Target, a RING-type domain-containing protein from the eel Anguilla anguilla (possibly one domain of it): MHTCSVCRNIMDQPVIAFCCLGIVGCKVCVQNQLQSSNECMKCQRPCSSQSIFEASDLQDRLRLIRQEIQEKF

Starting nanobody, numbered sequentially along the chain: QVQLQESGGGLVQAGGSLRLSCAASGSTSGIIATGWYRQAPGKLRELVAAISSGGSTMYADSVKGRFTISRDNAKNTVYLQMNSLKAEDTAVYYCNALYYPYFRESHYWGQGTQVTVSS

Modelled complex:
């Protein structure tokens, strides 16, 4: 659920696509996919690297959530 | 859960300006982005502007240079300043919040506010 569909790791530098206002994956993974495809991997509409923007607040929240999960054990 | 309330719509002459407001209440700390969509009769809903919780903004080409999205964190309110309005901007405007508290993204919608641009 917190993982990037491209690299299957917990998202690092998660990005949002303007075409669907949705979380699409890690910044690097999404940028690499958009070099070979002009479609959003989430909604399939036209998308480019200039149509994504960072969700930096989500990255901070993911770090806090991971820390809290680890601390409960 | 989040509730969104739009306001600021109305009737305006072409070339005029309006400012829309989207006030958020509830568990607002889970919002990571807010967007303004519009839908005219018989047309598909389109996203015209978005702002992330970190402050990054993005616009549809049809509104660039005329519309500005901004946020007041103290009021949990996102604004859409619409200048140089055209008849083509006539639509119901909806705000939408991208919400991601723990493990599942979701979207919350307001009820919409009508903007009518007369010539």
């Amino acid at each position: 659920m917190h993982t990037c569909s491209v690299c299957r790791n917990i998202m690092d530098q998660p990005v949002i696509a303007f075409c669907c206002l949705g979380i699409v994956g890690c910044k690097v993974c999404v940028q690499n996919q958009l070099q070979s495809s002009n479609e959003c991997m989430k909604c399939q509409r036209p998308c480019s690297s200039q149509s994504i923007f960072e969700a930096s607040d989500l990255q901070d929240r993911l770090r806090l959530i991971r820390q809290e999960i680890q601390e409960k054990f | 859960q989040v509730q969104l309330q739009e306001s600021g719509g109305g009737l305006v002459q072409a070339g005029g300006s309006l400012r829309l407001s989207c006030a958020a209440s509830g568990s607002t700390s889970g919002i990571i982005a807010t967007g303004w969509y519009r839908q005219a009769p018989g047309k598909l809903r389109e996203l015209v502007a978005a702002i992330s919780s970190g402050g990054s903004t993005m616009y549809a080409d049809s509104v660039k240079g005329r519309f500005t999205i901004s946020r007041d964190n103290a009021k949990n309110t996102v604004y859409l300043q619409m200048n140089s309005l055209k008849a083509e901007d006539t639509a119901v405007y909806y705000c939408n919040a991208l919400y991601y508290p723990y493990f599942r993204e979701s979207h919350y919608w307001g009820q919409g506010t009508q903007v009518t641009v007369s010539s």

Whether a change helps or hurts binding is a computed prediction here, as is every structure described, and no measurement has confirmed any of it.

## Candidate 1: CDR1 and CDR3

Gly30→Phe + Phe103→Gly is predicted to improve binding, and both changes carry forward into the incumbent. Position 30, in CDR1, makes only slight contact with the target's Arg61 before and after. In CDR3, Phe103 rests against the target's His2, while Gly103 just grazes Met1 and His2. Nearby, the binder's Leu98 gains contact with the target's Gly22. The gain is not obvious from the contacts; perhaps a bulky aromatic at 103 is simply not needed beside His2. The two changes arrive together, so neither can claim the credit.

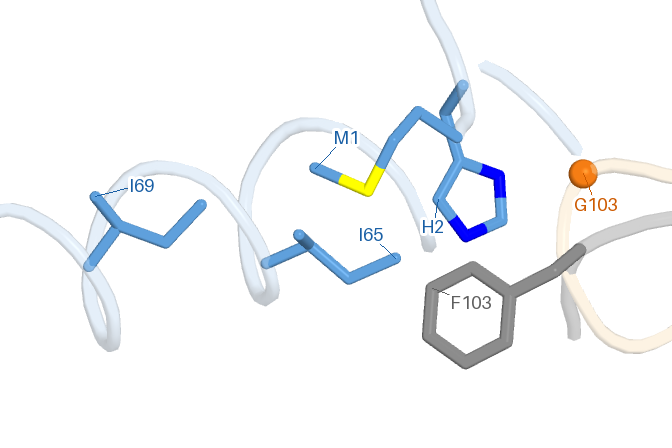
Phe103→Gly in close-up, with the old side chain gray, the new one orange, and the target's Met1, His2, Ile65 and Ile69 blue. Dashes in these pictures mark polar contacts in a single prediction; the discussion ignores those that don't recur across predictions.

## Candidate 2: CDR1 and CDR3

Phe30→Thr + Tyr100→Arg is predicted to impair binding, so the incumbent stays. Thr30 loses even the light touch on the target's Arg61. In CDR3, the incumbent's Tyr100 lies against Ile23 and Leu58 of the target and hydrogen-bonds to Arg61 through its backbone. Arg100 keeps Ile23 and its side chain reaches the backbone of Met1, but Leu58 and the Arg61 bond are gone. A likely reason is charge: a positive side chain is poorly placed near the target's own Arg61.

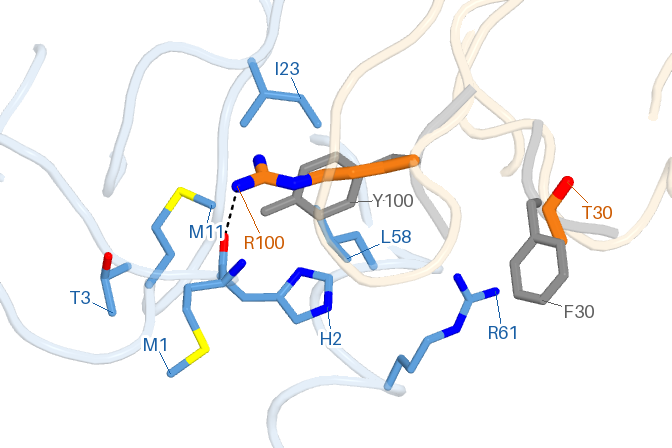
Tyr100→Arg and Phe30→Thr in close-up, with the target's Met1, His2, Thr3, Met11, Ile23, Leu58 and Arg61.

## Candidate 3: two CDR3 positions

With Tyr100→Glu + His107→Ser, predicted affinity decreases, and the incumbent is unchanged. Glu100 holds up well on paper: it hydrogen-bonds to the target's His2, stays against Ile23 and keeps the backbone bond to Arg61, though it gives up Leu58. His107 is the clearer loss. Its side chain hydrogen-bonds to the backbone of the target's Leu21 and rests on that residue; Ser107 makes no lasting contact. Serine is probably too small to replace histidine here, although the pairing leaves the share of each change open.

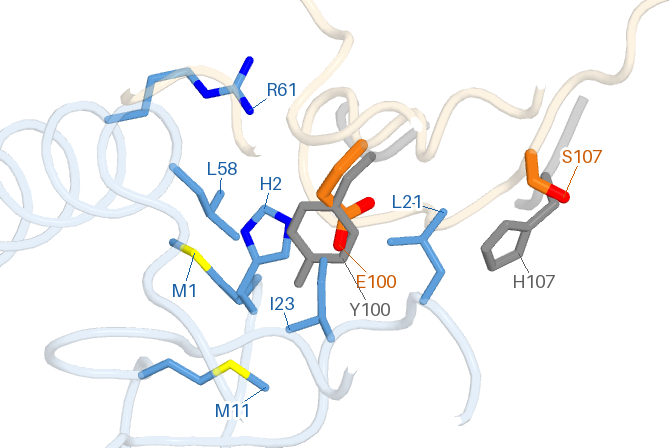
Tyr100→Glu and His107→Ser in close-up, with the target's Met1, His2, Met11, Leu21, Ile23, Leu58 and Arg61.

## Candidate 4: CDR2 and CDR3

Ser52→Ile + His107→Ile is predicted to impair binding severely, and it is set aside. In CDR2, residue 52 lies against the target's Phe53 as either serine or isoleucine. At 107, the hydrogen bond to Leu21's backbone and the contact with Leu21 both vanish, leaving Ile107 with a faint touch on Cys20. The binder's Leu98 also loses Leu21 and Gly22, and its Ala60 loses Phe18. Isoleucine's side chain cannot hydrogen-bond, which plausibly contributes to the drop.

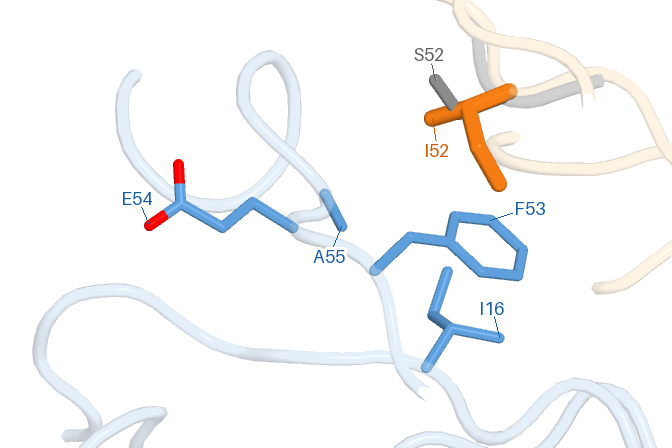
Ser52→Ile in close-up, with the target's Ile16, Phe53, Glu54 and Ala55.

## Candidate 5: two CDR2 positions

Ser52→Thr + Ser53→Asn leaves predicted affinity about the same, so the incumbent is kept. Thr52 stays against the target's Phe53, as Ser52 does. Asn53 preserves both the hydrogen bond to Asp57 and the contact with it. Elsewhere the binder's Ala50 gains Phe53, and Leu98 exchanges Gly22 for Ile23. Both replacements are modest in size and remain polar, which probably explains why so little shifts.

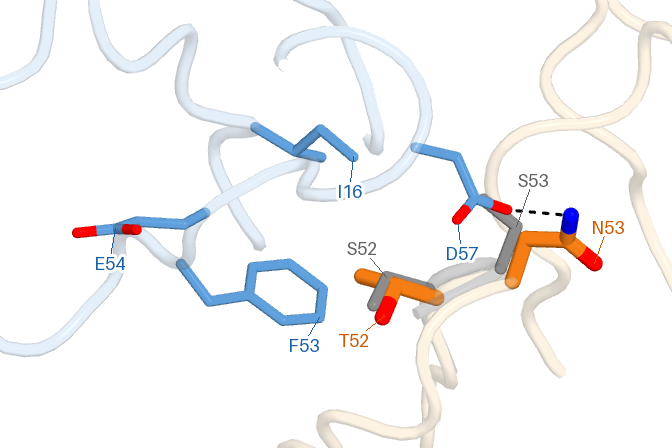
Ser52→Thr and Ser53→Asn in close-up, with the target's Ile16, Phe53, Glu54 and Asp57.

## Candidate 6: CDR1 and CDR3

For Ile32→Val + Tyr100→Phe, predicted binding is essentially unchanged, and the incumbent remains. In CDR1, Ile32 sits against the target's Ile23, whereas Val32 sits against Leu58. Phe100 keeps Ile23, Leu58 and the backbone hydrogen bond to Arg61, and adds contact with His2. The incumbent's Tyr100 shows no hydrogen bond from its side chain, so losing the hydroxyl likely costs little.

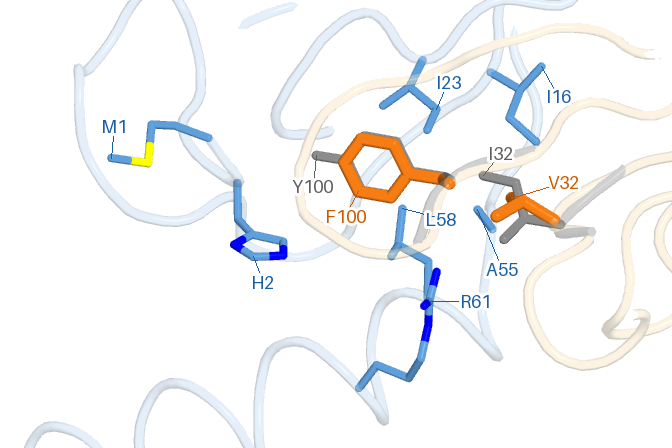
Tyr100→Phe and Ile32→Val in close-up, with the target's Met1, His2, Ile16, Ile23, Ala55, Leu58 and Arg61.

## Candidate 7: two CDR3 positions

Asn96→Tyr + Glu105→Phe sharply lowers predicted affinity and is not carried forward. In the incumbent, Asn96 only brushes the target's Leu21, but Glu105 does two jobs: its side chain hydrogen-bonds to the backbone of Ile23 and forms a salt bridge with Lys42. The model of the changed complex is too uncertain to read new contacts from. Phenylalanine has no charge to offer Lys42, a probable part of the loss.

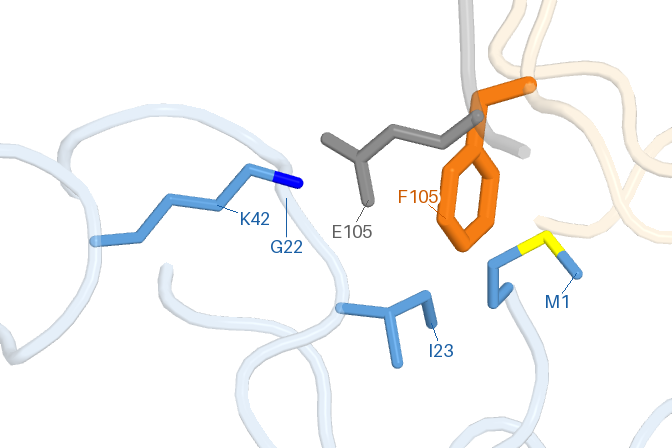
Glu105→Phe in close-up, with the target's Met1, Gly22, Ile23 and Lys42.

## Candidate 8: two CDR2 positions

Ser53→Asn + Met58→Tyr is predicted to impair binding, and the incumbent holds. Asn53 again keeps its hydrogen bond and contact with the target's Asp57. Met58 lies against Phe18, Ser51 and Phe53. Tyr58 keeps all three, adds Gln50 and Ile52, and hydrogen-bonds to the backbone of both. Meanwhile the binder's Leu47 loses Leu21 and Leu98 loses Gly22. On contacts alone this ought to look stronger, so they do not explain the result.

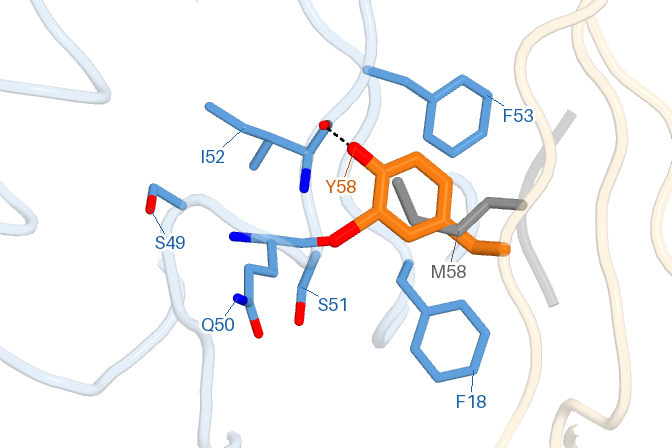
Met58→Tyr in close-up, with the target's Phe18, Ser49, Gln50, Ser51, Ile52 and Phe53.

## Candidate 9: CDR2 and CDR3

With Tyr59→Trp + Leu98→Trp, predicted affinity falls steeply, and the incumbent stands. Tyr59, at the end of CDR2, has only marginal contact with the target's Phe18. Leu98, in CDR3, is nestled among Ile16, Leu21 and Gly22. No trustworthy arrangement emerges for the changed complex, so its contacts cannot be compared. Tryptophan is much larger than leucine and may not fit this spot, but the change at 59 comes with it.

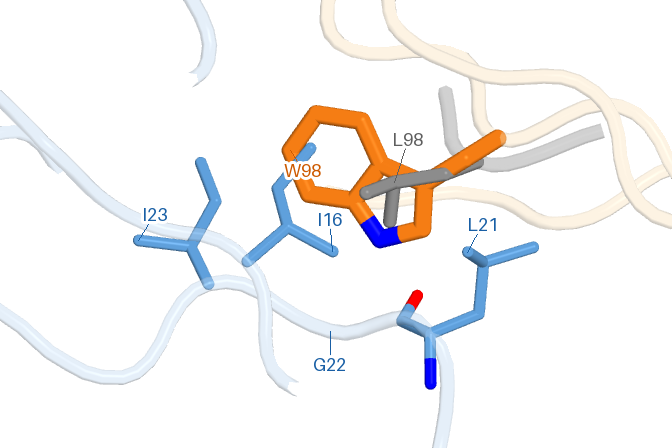
Leu98→Trp in close-up, with the target's Ile16, Leu21, Gly22 and Ile23.

## Candidate 10: two CDR3 positions

Tyr100→Asp + Tyr102→Asp is predicted to improve binding, and both changes join the incumbent. Asp100 hydrogen-bonds to the target's His2, touches His2 and Ile23, and retains the backbone bond to Arg61, though it lets go of Leu58. Tyr102 has only a weak touch on His2; Asp102 forms a backbone-to-backbone hydrogen bond with Met1. The binder's Gly103 also gains a backbone hydrogen bond to His2. Small polar side chains appear to suit this polar edge of the target, though the pair does not show which one matters more.

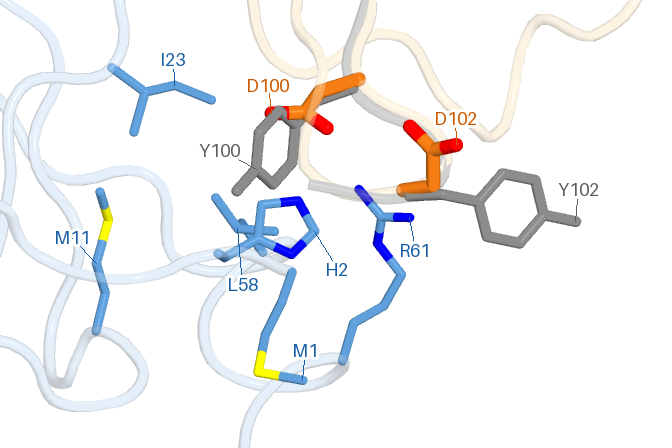
Tyr100→Asp and Tyr102→Asp in close-up, with the target's Met1, His2, Met11, Ile23, Leu58 and Arg61.

## Candidate 11: two CDR3 positions

Leu98→Ile + Asp102→Ser is predicted to impair binding, so neither change is kept. Ile98 still meets the target's Ile16, Leu21 and Ile23, losing only Gly22. Ser102 maintains the backbone-to-backbone bond with Met1, and the binder's Asn96 even gains Leu21. Such small differences hardly account for the decline. Serine does lack aspartate's negative charge, but its role here is uncertain.

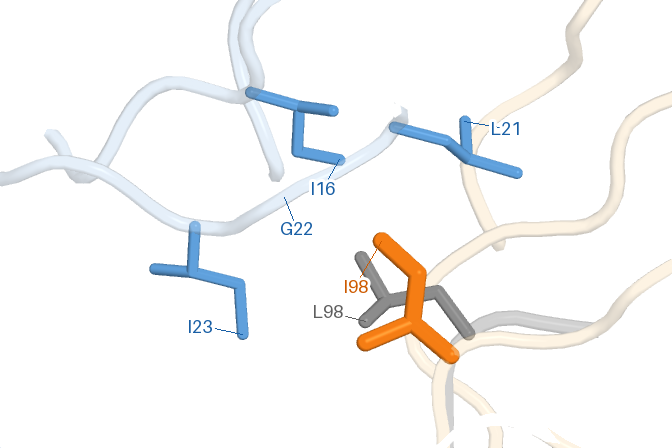
Leu98→Ile in close-up, with the target's Ile16, Leu21, Gly22 and Ile23.

## Candidate 12: two CDR3 positions

Pro101→Asn + Asp102→Tyr brings a decrease in predicted affinity, and the incumbent survives. Pro101 hydrogen-bonds through its backbone to the target's Arg61; Asn101 has no stable contact. Tyr102 gives up the backbone bond with Met1 for a glancing touch. Other losses follow: the binder's Ile32 leaves Ile23, Gly103 drops its bond to His2, and Glu105 drops its bond to Ile23's backbone. The result fits this broad loss of polar contacts, without separating the two changes.

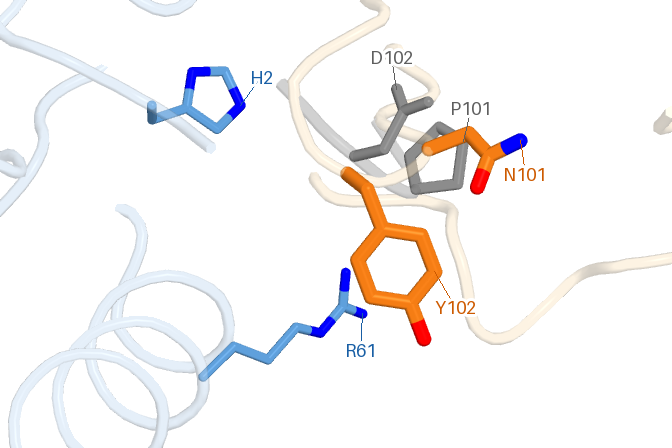
Asp102→Tyr and Pro101→Asn in close-up, with the target's His2 and Arg61.

## Candidate 13: CDR1 and CDR3

Ile32→Tyr + Asp100→Asn is predicted to improve binding, and both changes enter the incumbent. Ile32 sits against the target's Ile23 and Leu58. Tyr32 keeps Leu58, adds Asp57 and hydrogen-bonds to Arg61. Asn100 retains only Ile23, losing the bonds to His2 and Arg61. Around them, the binder's Phe30 now lies against Arg61, Ala33 reaches Leu21 and Glu105 touches Gly22, while Leu98 leaves Leu21. Tyrosine can offer both an aromatic face and a hydrogen bond, which may outweigh what is lost at 100.

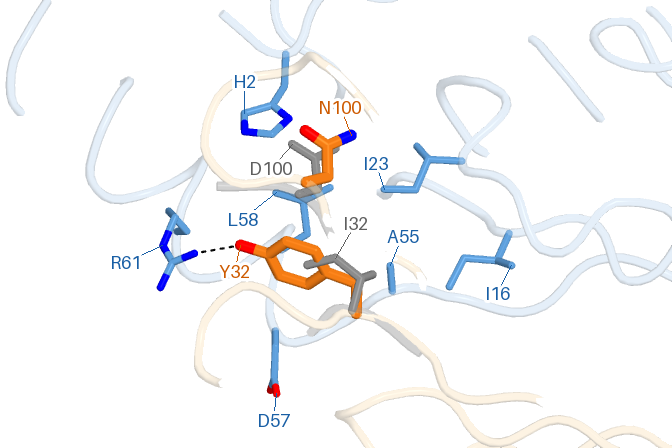
Ile32→Tyr and Asp100→Asn in close-up, with the target's His2, Ile16, Ile23, Ala55, Asp57, Leu58 and Arg61.

## Candidate 14: CDR1 and CDR3

Ala33→Pro + Leu98→Arg is predicted to impair binding by a wide margin, and it is dropped. In the incumbent, Ala33 rests on the target's Leu21, and Leu98 on Ile16, Gly22 and Ile23. The changed complex is not modelled reliably enough to describe its contacts. A charged arginine is a poor match for the greasy surroundings of position 98, though proline at 33 could also contribute.

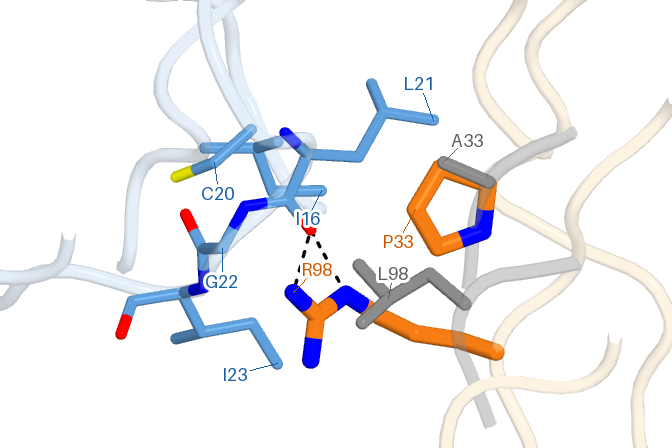
Leu98→Arg and Ala33→Pro in close-up, with the target's Ile16, Cys20, Leu21, Gly22 and Ile23.

## Candidate 15: CDR1 and CDR3

Phe30→Ile + Leu98→Asn lowers predicted affinity, leaving the incumbent in place. Ile30 only skims the target's Arg61, where Phe30 lies firmly against it. Asn98 hydrogen-bonds to Leu21's backbone but abandons Ile16, Gly22 and Ile23. The binder's His107 loses its own bond to Leu21's backbone, and Tyr32 loses Asp57. A polar side chain at 98 probably gives up more nonpolar contact than its new bond returns.

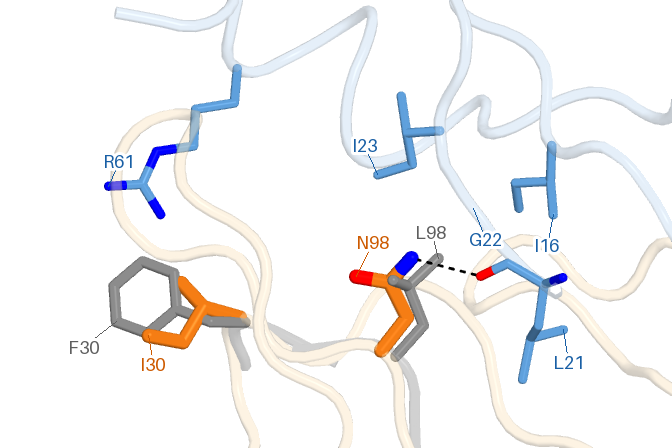
Leu98→Asn and Phe30→Ile in close-up, with the target's Ile16, Leu21, Gly22, Ile23 and Arg61.

## Candidate 16: CDR1 and CDR2

Ala33→Phe + Tyr59→Val is predicted to impair binding strongly, and the incumbent is retained. Phe33 touches more of the target than Ala33 does, meeting Ile16 and Phe53 as well as Leu21. Val59 has the same marginal contact with Phe18 as Tyr59. The binder's Ala60, however, loses Phe18, and Glu105 loses Gly22. Phenylalanine may be too large for the space at 33, but the contacts alone do not settle it.

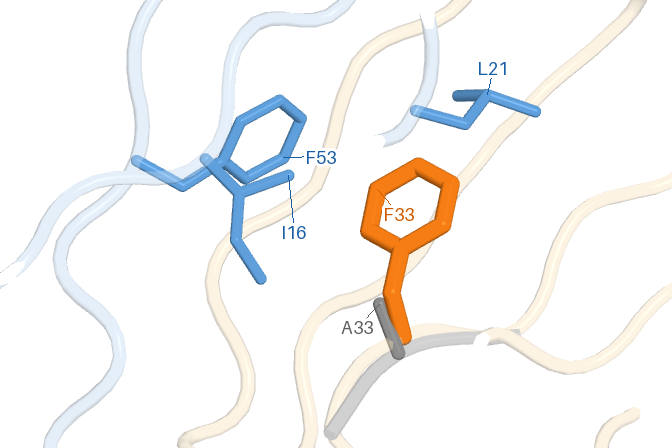
Ala33→Phe in close-up, with the target's Ile16, Leu21 and Phe53.

## The final incumbent

The best design is the incumbent from candidate 13, carrying Gly30→Phe, Ile32→Tyr, Tyr100→Asn, Tyr102→Asp and Phe103→Gly. Its predicted affinity is far higher than that of the starting nanobody.

Final sequence: QVQLQESGGGLVQAGGSLRLSCAASGSTSFIYATGWYRQAPGKLRELVAAISSGGSTMYADSVKGRFTISRDNAKNTVYLQMNSLKAEDTAVYYCNALYNPDGRESHYWGQGTQVTVSS

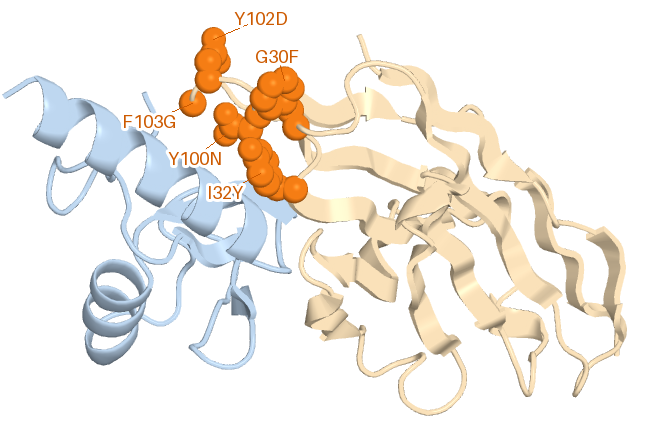
The whole final complex, with the target pale blue, the binder pale orange, and the side chains that differ from the start shown as orange spheres.

## What this target wants from a binder

The predictions favor a nonpolar centre with polar contacts around it. Leu98 serves the target's Ile16, Gly22 and Ile23; isoleucine, asparagine, arginine and tryptophan all appear in weaker candidates, though always beside another change. Ala33 is best left small, since proline and phenylalanine both accompany large losses. Met58 covers Phe18 and Phe53, and tyrosine there brings no predicted benefit despite its extra contacts.

Around that centre, Glu105 answers Lys42 with opposite charge, and His107 holds Leu21's backbone; the replacements seen at either position coincide with losses. Ser53 pairs with Asp57, and asparagine keeps that contact. Near Arg61, an aromatic pair, Phe30 and Tyr32, looks favorable. Position 100 accepts aspartate or asparagine in improved candidates, whereas arginine appears in a weaker one. Asp102 and Pro101 are better kept, with glycine at 103.

What to avoid is bulk at 33, charge or excess size at 98, and the loss of the polar side chains at 105 and 107. Because every candidate combines two changes, these remain leanings rather than proven rules for single positions.